# Mutations in an antibody Fv against a CENP-V/GFA domain-containing protein

The target is a CENP-V/GFA domain-containing protein from Hyphomicrobiales.

Target sequence: MPADHTASCSCGSLRLSFRGEPLRVYACACLECQRATGSAFAYRARFRRDAVTEDQGERRRFRRITENGHWMDNIFCPTCGSLVYMEAEVIPEQLVVSVGCFGEPKFAAPATLFWAKRKHDWYGLHEAIRLVD

Starting Fv, with each chain numbered sequentially: VH: QVQLVQSGAEVKKPGASVKVSCKASGYSIFLRITNWMRQAPGQGLEWMGWIYGFFETATYADKFQGRVTFTLDTSISTAYMELSRLRSDDTAVYYCARQLSTDGVKVEAFAIWGQGTLVTVSS VL: DVVMTQSPLSLPVTLGQPASISCRSSQSLYDKRQGTGLHWYLQKPGQSPQLLIYLASNRFSGVPDRFSGSGSGTDFTLKISRVEAEDVGVYYCMQAPGALYTFGQGTKLEIK

In silico complex, binder last:
């Protein structure tokens, strides 16, 4: 059976569910991803917008400009602050989901860590994971 | 040094295809957007579209929809533009370019340009 | 589609004199978050285009201060305070908001 994935904020009020598997799973160690997540890297999954099977809850947006000059919106729960997903100008038909919001410790591993030059020195990654600076 | 180096001039017959390469140095071509423009002899610049490897997406100007394809080979840091079903009015110099990066301000200006590739379409 | 109209299309100038090039868009290029998505390029004879001015008025690195850009909304101007021999070429404006890019027709600057 194909599994649905449900991403939710910490308090549960902002929820999105997706049918099937993500298009891509990746990690990003750029400083903005570290800052926006408050963590050593962001762990993200891209889904098609048309794969959404549930979408509910109040949300707020913080728009930032990437190094390519295009916007991305961080979409978070106004009650608990969890950054559940993002939207990007260049891929209007996709959502970029914070994998941690699925609550699935067996969720697919990232294939690649991007901006690996900004990776903290204290952690290592499985050798199958590509590093891209 | 950040630079874009393009493949050499080509002569093609109508109906053929051409594939122009654009090799990037000094940055990740996968993490940056590559734009393509052309300029027919004695004419102005015309934007053809862009490719963004990170998000696996490309955008094509309406005029070129269905005839142009952009691809990347990240292993050799190279972007490609392929134009099919060539016509004599596709004779032009083709350019690749990269956008300017600035601190938190959206700037879609082309700061780095390749040297250009002349494609001549003649019978 | 945004149409970009430049004037003049041909601009003969005496060395050392000022020059002014106009660019008009069919729609406002202002975005409240991102500013004015209008950029200027120079293509010197036999060369690739080079960026001069971005976001209507910001001089790109290495561009001499005799070049300045101004304007807002739909009307924009590139000025050269004193034309030098190296300024010969074709000047293009380009609009960028909305992820579809359109160039003006070009203004050919020549020394009389």
């Amino acid at each position: 059976m194909p599994a649905d994935h449900t991403a939710s904020c910490s308090c549960g009020s902002l929820r999105l569910s997706f049918r099937g598997e993500p298009l891509r799973v990746y990690a990003c160690a750029c400083l903005e991803c570290q800052r926006a997540t408050g963590s050593a890297f962001a762990y993200r999954a891209r889904f098609r917008r048309d794969a959404v099977t549930e979408d509910q809850g109040e949300r707020r947006r913080f728009r930032r400009i990437t190094e390519n000059g295009h916007w991305m919106d961080n979409i978070f729960c106004p009650t608990c602050g969890s950054l559940v997903y993002m939207e990007a100008e260049v891929i209007p038909e996709q959502l970029v989901v914070s994998v941690g919001c699925f609550g699935e410790p067996k969720f697919a591993a990232p294939a690649t860590l991007f901006w690996a030059k900004r990776k903290h020195d204290w952690y290592g990654l499985h050798e199958a994971i590509r590093l891209v600076d | 040094q950040v630079q874009l180096v393009q493949s050499g001039a080509e002569v093609k017959k109508p109906g053929a295809s051409v594939k122009v390469s654009c090799k990037a140095s000094g940055y990740s071509i996968f993490l940056r957007i590559t734009n393509w423009m052309r300029q027919a002899p004695g004419q102005g610049l015309e934007w053809m579209g862009w490719i963004y490897g990170f998000f696996e997406t490309a955008t094509y100007a309406d005029k070129f929809q269905g005839r142009v394809t952009f691809t990347l080979d990240t292993s050799i840091s190279t972007a490609y533009m392929e134009l099919s079903r060539l016509r004599s009015d596709d004779t032009a110099v083709y350019y690749c370019a990269r956008q300017l990066s600035t601190d938190g301000v959206k700037v879609e200006a082309f700061a780095i340009w390749g040297q250009g590739t002349l494609v001549t379409v003649s019978s | 589609d945004v149409v970009m109209t430049q004037s003049p299309l041909s601009l003969p100038v005496t060395l050392g004199q000022p020059a002014s090039i106009s660019c008009r868009s069919s729609q406002s290029l202002y975005d409240k978050r991102q500013g004015t998505g209008l950029h200027w390029y120079l293509q010197k004879p036999g060369q690739s285009p080079q960026l001069l001015i971005y976001l209507a008025s910001n001089r790109f690195s290495g561009v001499p201060d005799r070049f300045s850009g101004s304007g807002s909304g739909t009307d924009f101007t590139l000025k050269i305070s004193r034309v030098e021999a190296e300024d010969v070429g074709v000047y293009y404006c380009m609009q960028a908001p909305g992820a579809l890019y359109t160039f003006g027709q070009g203004t050919k600057l020549e020394i009389k």

All structures and effects on binding described here are computed, not measured.

Design 1. Heavy Phe54→Met is predicted to bind better than the starting Fv. In CDR-H2, phenylalanine lies against target Tyr26 and Phe114, whereas methionine keeps only Phe114, and heavy Phe30 now reaches target Val132. The flexible side chain may let the neighbouring loop settle against this hydrophobic patch. Heavy Met54 is carried forward.

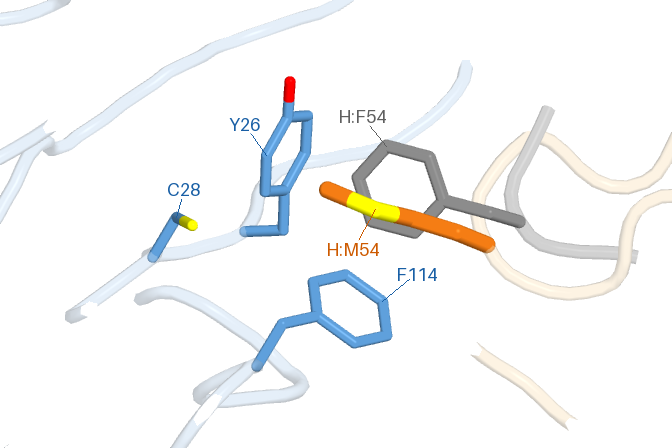
Heavy Phe54→Met near target Tyr26, Cys28 and Phe114, with the old side chain in gray, the new one in orange and target residues in blue. Only one of the repeated predictions is pictured each time, with dashes for its possible hydrogen bonds; only those that persist from model to model count as bonds in the text.

Design 2. With heavy Arg32→Gln, the Fv is predicted to bind far worse than the best design so far. The CDR-H1 arginine rests against target Glu67 and forms a salt bridge with it, which neutral glutamine cannot do. Losing this pair is a plausible cause, although the mutant cannot be placed reliably on the target. Arginine stays.

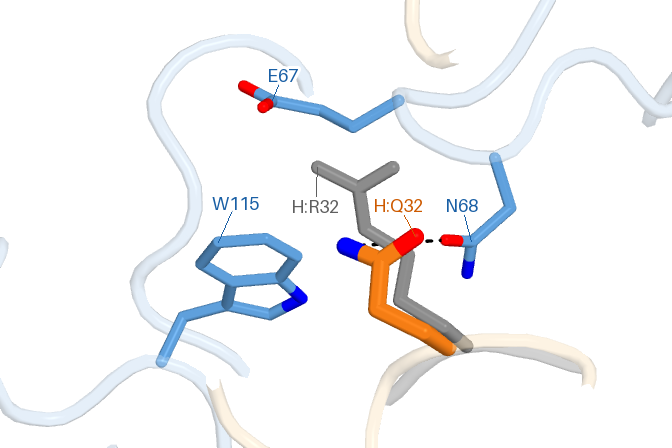
Heavy Arg32→Gln near target Glu67, Asn68 and Trp115.

Design 3. Heavy Arg32→Gly with heavy Tyr52→Val is predicted to bind much worse. Glycine removes the charge paired with target Glu67, and valine replaces a CDR-H2 tyrosine that hydrogen-bonds to target Asn68 and lies against Val90. The modelled complex is too uncertain to show new contacts, and the mutations' effects cannot be separated. Neither is kept.

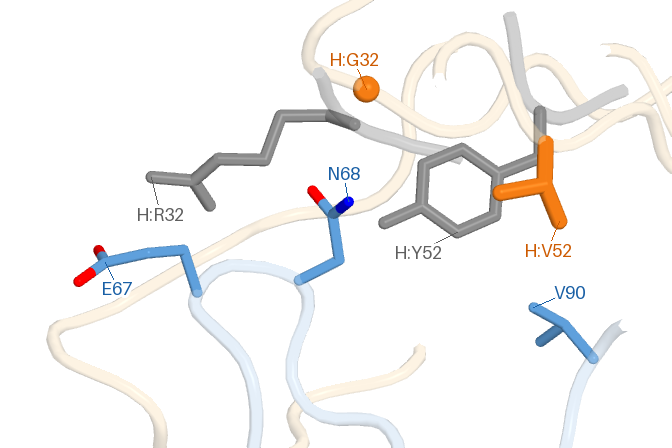
Heavy Tyr52→Val and Arg32→Gly near target Glu67, Asn68 and Val90.

Design 4. Combining heavy Phe30→Thr and heavy Glu108→Lys gives a design predicted to bind far better. Heavy Glu108, in CDR-H3, hydrogen-bonds to target His70 but puts a negative charge beside target Glu89. Lysine forms a salt bridge with that glutamate and lies along target Gly69 and His70. Heavy Lys106 meanwhile leaves target Ile65 and Glu89 to pair with Glu67, which also gains a hydrogen bond from heavy Ser101. The CDR-H1 threonine preserves contact with target Phe114 and Val132. Turning repulsion into attraction is a likely explanation, though neither mutation is tested alone. Both are carried forward.

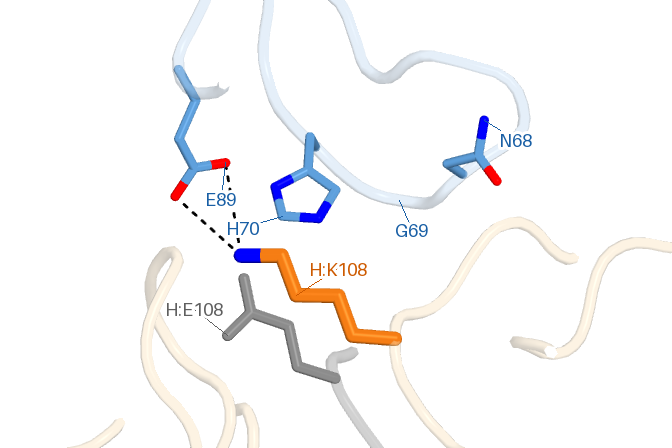
Heavy Glu108→Lys near target Gly69, His70 and Glu89.

Design 5. Light Gln34→Arg with light Gly98→Ser is predicted to bind worse than design 4. In CDR-L1, arginine retains glutamine's contacts with target Ile65 and the Gly69 backbone, and turns its hydrogen bond to target Glu89 into a salt bridge. In CDR-L3, glycine grazes target His70 and Glu89, while serine makes no lasting contact. These contacts do not clearly explain the decline, and both mutations are dropped.

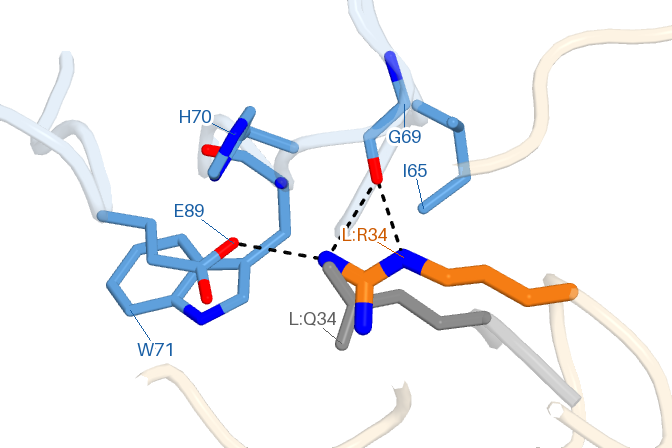
Light Gln34→Arg near target Ile65, Gly69 and Glu89.

Design 6. The heavy Tyr52→Lys mutant is predicted to bind far worse. Tyrosine hydrogen-bonds to target Asn68 and covers Val90, but lysine only brushes them, and heavy Glu56 loses its salt bridge to target Arg46. A rigid ring with a polar tip appears to suit this partly polar, partly hydrophobic spot better than a flexible cation. Tyrosine is retained.

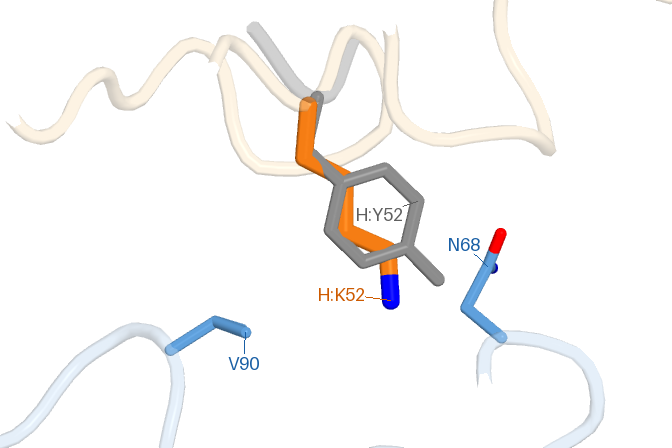
Heavy Tyr52→Lys near target Asn68 and Val90.

Design 7. With heavy Trp50→Tyr and heavy Lys106→Val, the Fv is predicted to bind much worse. The smaller CDR-H2 ring contacts target His70 instead of Val90. In CDR-H3, valine touches target Ile65, Glu67 and Asn68 but cannot reproduce lysine's salt bridge with Glu67. Either loss could contribute, and neither mutation is kept.

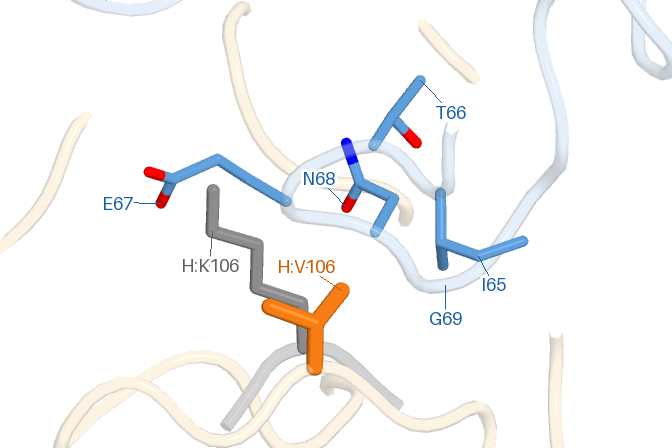
Heavy Lys106→Val near target Ile65, Glu67 and Asn68.

Design 8. Heavy Phe55→Trp plus heavy Gln99→Leu is predicted to bind worse. The CDR-H2 phenylalanine sits against target Arg46, Val90 and Ile91, with its backbone hydrogen-bonded to that arginine. Tryptophan keeps all this and adds target Tyr26, Met72 and Val96. In CDR-H3, leucine presses against target Asn68, which glutamine only skims, while heavy Thr30 loses target Phe114. Crowding, or a nonpolar group beside an amide, might offset the broader contact. Both mutations are discarded.

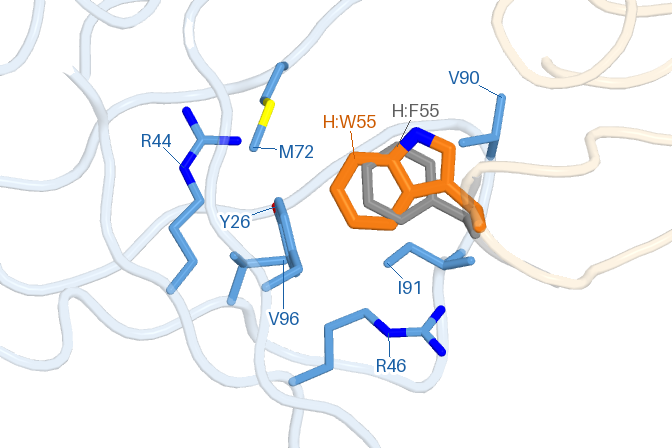
Heavy Phe55→Trp near target Tyr26, Arg46, Met72, Val90 and Ile91.

Design 9. Pairing heavy Leu31→Phe with heavy Lys106→Leu yields an Fv predicted to bind far worse. In CDR-H1, phenylalanine keeps leucine's contacts with target Asn68, Phe114 and Trp115 but trades Val132 for Asp133. Heavy Leu106 meets target Ile65 instead of pairing with Glu67, and heavy Ser101 loses its bond to that glutamate's side chain. New hydrogen bonds from heavy Ser28 and Gln99 to the target backbone apparently do not compensate. Design 4 remains the best design so far.

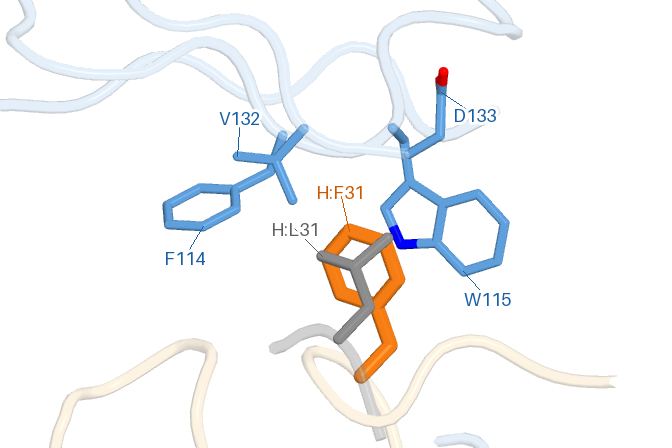
Heavy Leu31→Phe near target Phe114, Trp115, Val132 and Asp133.

Design 10. Heavy Ser28→Pro with heavy Phe55→Val is predicted to bind worse. The CDR-H1 proline settles against target Val132 and Asp133, which serine hardly reaches, but heavy Thr30 loses target Val132. Valine keeps target Val90 and Ile91 and the backbone hydrogen bond to target Arg46, yet no longer lies against that arginine, perhaps because it is too short. Neither mutation is retained.

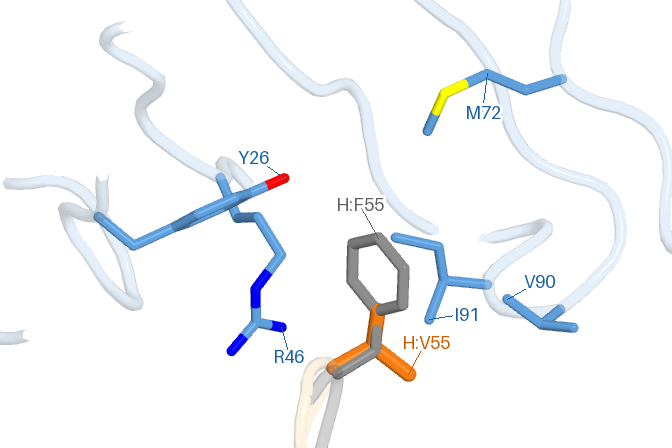
Heavy Phe55→Val near target Arg46, Val90 and Ile91.

Design 11. With heavy Leu100→Gly and light Arg33→Asp, the Fv is predicted to bind better than design 4. The CDR-L1 arginine lies against target Phe62 and the like-charged Arg63, hydrogen-bonding to the latter's backbone. Aspartate stays against target Arg63 and forms a salt bridge with it. In CDR-H3, glycine, like leucine, only grazes target Glu67. Heavy Gln99 gains a bond to the target Asn68 backbone and heavy Lys106 reaches target Ile65, while target Glu67 loses its bonds to heavy Ser101 and its salt bridge to heavy Lys106. The new charge pair, a freer loop or both may account for the gain. Both mutations are carried forward.

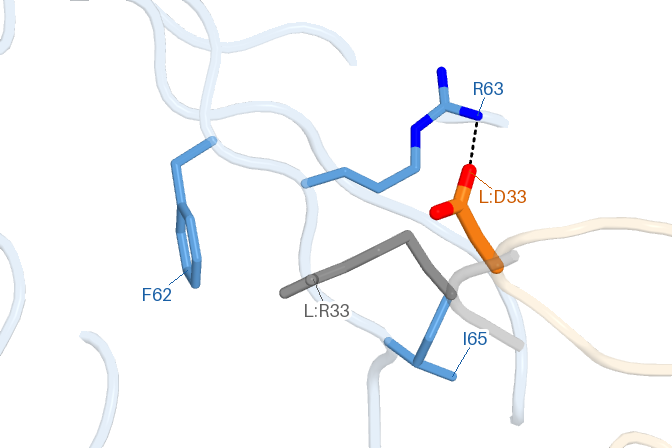
Light Arg33→Asp near target Phe62, Arg63 and Ile65.

Design 12. Heavy Phe55→Gly with heavy Lys106→Arg is predicted to bind worse than design 11. Glycine keeps the backbone bond to target Arg46 but gives up packing against Arg46, Val90 and Ile91, and heavy Tyr52 loses its bond to target Asn68. Arginine occupies much the same site as lysine, adding a hydrogen bond to the target Ile65 backbone and a salt bridge to Glu67. The missing ring may outweigh these additions. Both mutations are dropped.

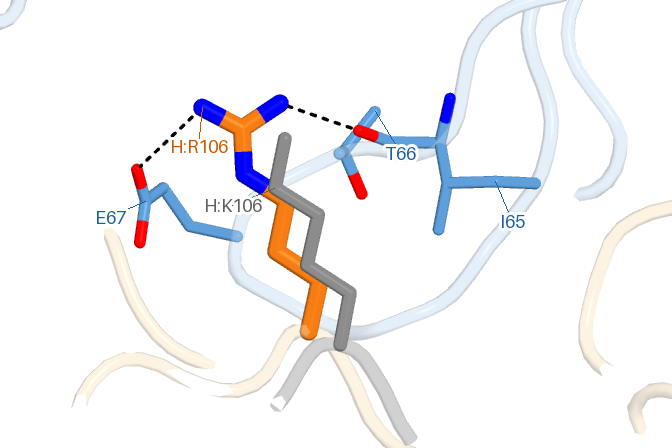
Heavy Lys106→Arg near target Ile65, Thr66 and Glu67.

Design 13. Heavy Val107→Pro and light Gly98→Ala together leave predicted binding about the same. In CDR-H3, valine and proline alike only skim target Asn68 and Gly69, and in CDR-L3 alanine loses glycine's marginal contact with target Glu89. Such peripheral contacts are consistent with little effect. Neither mutation is adopted.

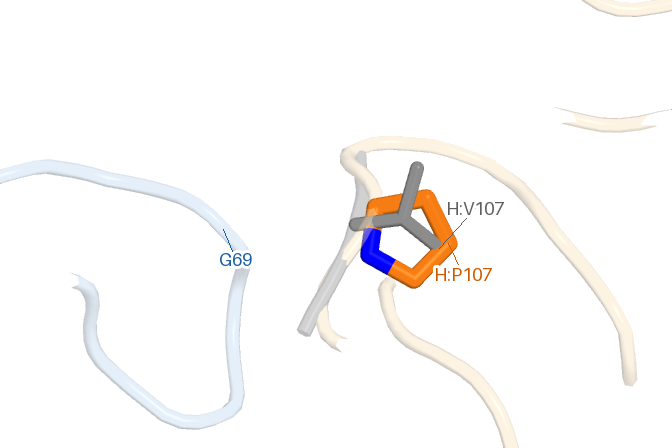
Heavy Val107→Pro near target Gly69.

Design 14. An Fv carrying heavy Ile33→Arg and heavy Tyr52→Ala is predicted to bind worse. The CDR-H1 arginine preserves isoleucine's packing and backbone hydrogen bond with target Asn68. Alanine loses tyrosine's hold on target Asn68 and Val90, and heavy Phe55 no longer lies against target Arg46. New contacts elsewhere, including heavy Trp50 with target His70, seem not to make up the difference. Neither mutation is kept.

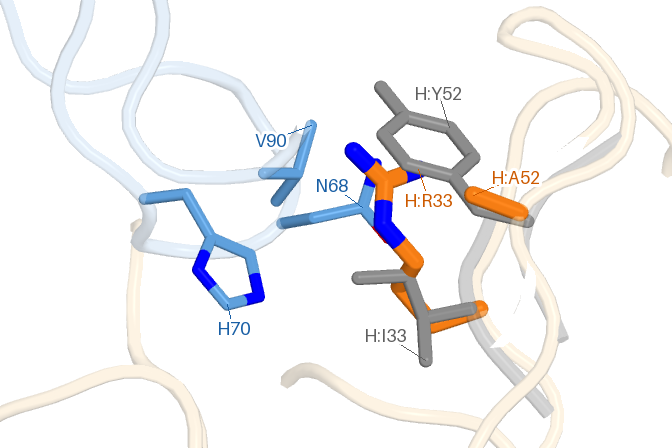
Heavy Ile33→Arg and Tyr52→Ala near target Asn68, His70 and Val90.

Design 15. Light Leu100→Lys is predicted to bind about as well as the best design so far. Neither side chain at this CDR-L3 position engages the target consistently, which may explain the tolerance, although heavy Lys106 loses contact with target Glu67. Leucine stays.

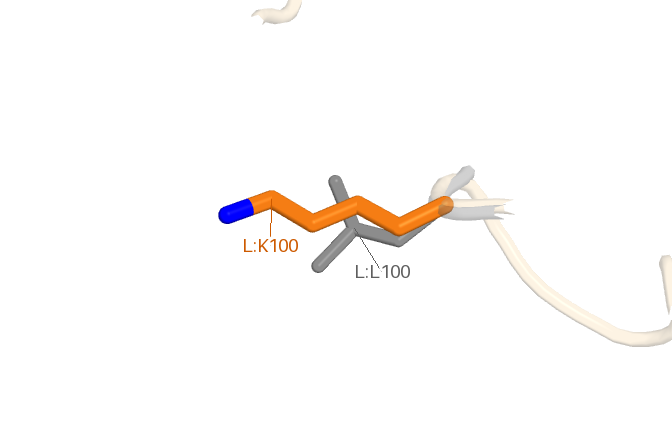
Light Leu100→Lys, with no target residue close enough to be drawn.

Design 11 is the best overall and is predicted to bind far better than the starting Fv. It carries heavy Phe30→Thr, Phe54→Met, Leu100→Gly and Glu108→Lys, together with light Arg33→Asp.

Final sequence: VH: QVQLVQSGAEVKKPGASVKVSCKASGYSITLRITNWMRQAPGQGLEWMGWIYGMFETATYADKFQGRVTFTLDTSISTAYMELSRLRSDDTAVYYCARQGSTDGVKVKAFAIWGQGTLVTVSS VL: DVVMTQSPLSLPVTLGQPASISCRSSQSLYDKDQGTGLHWYLQKPGQSPQLLIYLASNRFSGVPDRFSGSGSGTDFTLKISRVEAEDVGVYYCMQAPGALYTFGQGTKLEIK

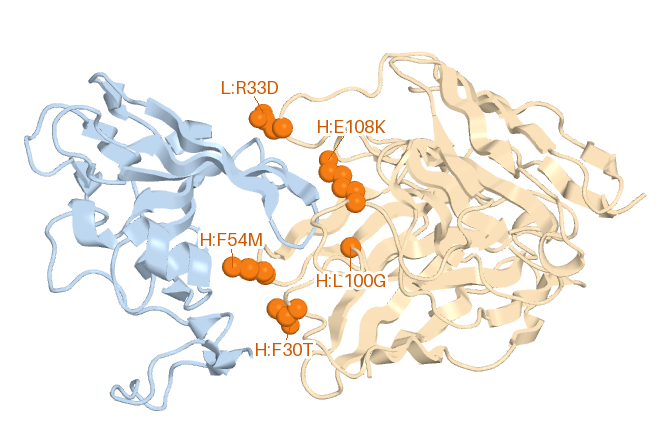
The whole final complex, with the target in pale blue, the Fv in pale orange and side chains that differ from the start as orange spheres.

Against this target, the predictions favor complementary charges: heavy Arg32 facing target Glu67, heavy Lys108 facing target Glu89 and light Asp33 facing target Arg63, although the last two are tested only alongside other mutations. Heavy Glu56, never varied, pairs with target Arg24 and Arg46.

They also favor well-fitted packing. Heavy Thr30, Leu31 and the flexible Met54 cover the patch around target Phe114, while the aromatic heavy Trp50, Tyr52 and Phe55 surround target Val90. Heavy Tyr52 and the backbone of heavy Leu31 and Ile33 hydrogen-bond to target Asn68.

The clearest changes to avoid are removing the charge of heavy Arg32 and replacing heavy Tyr52. Every design that resizes heavy Phe55 or replaces heavy Lys106 is also predicted to bind worse, though each includes a second mutation. Extra packing or another salt bridge does not by itself ensure better predicted binding.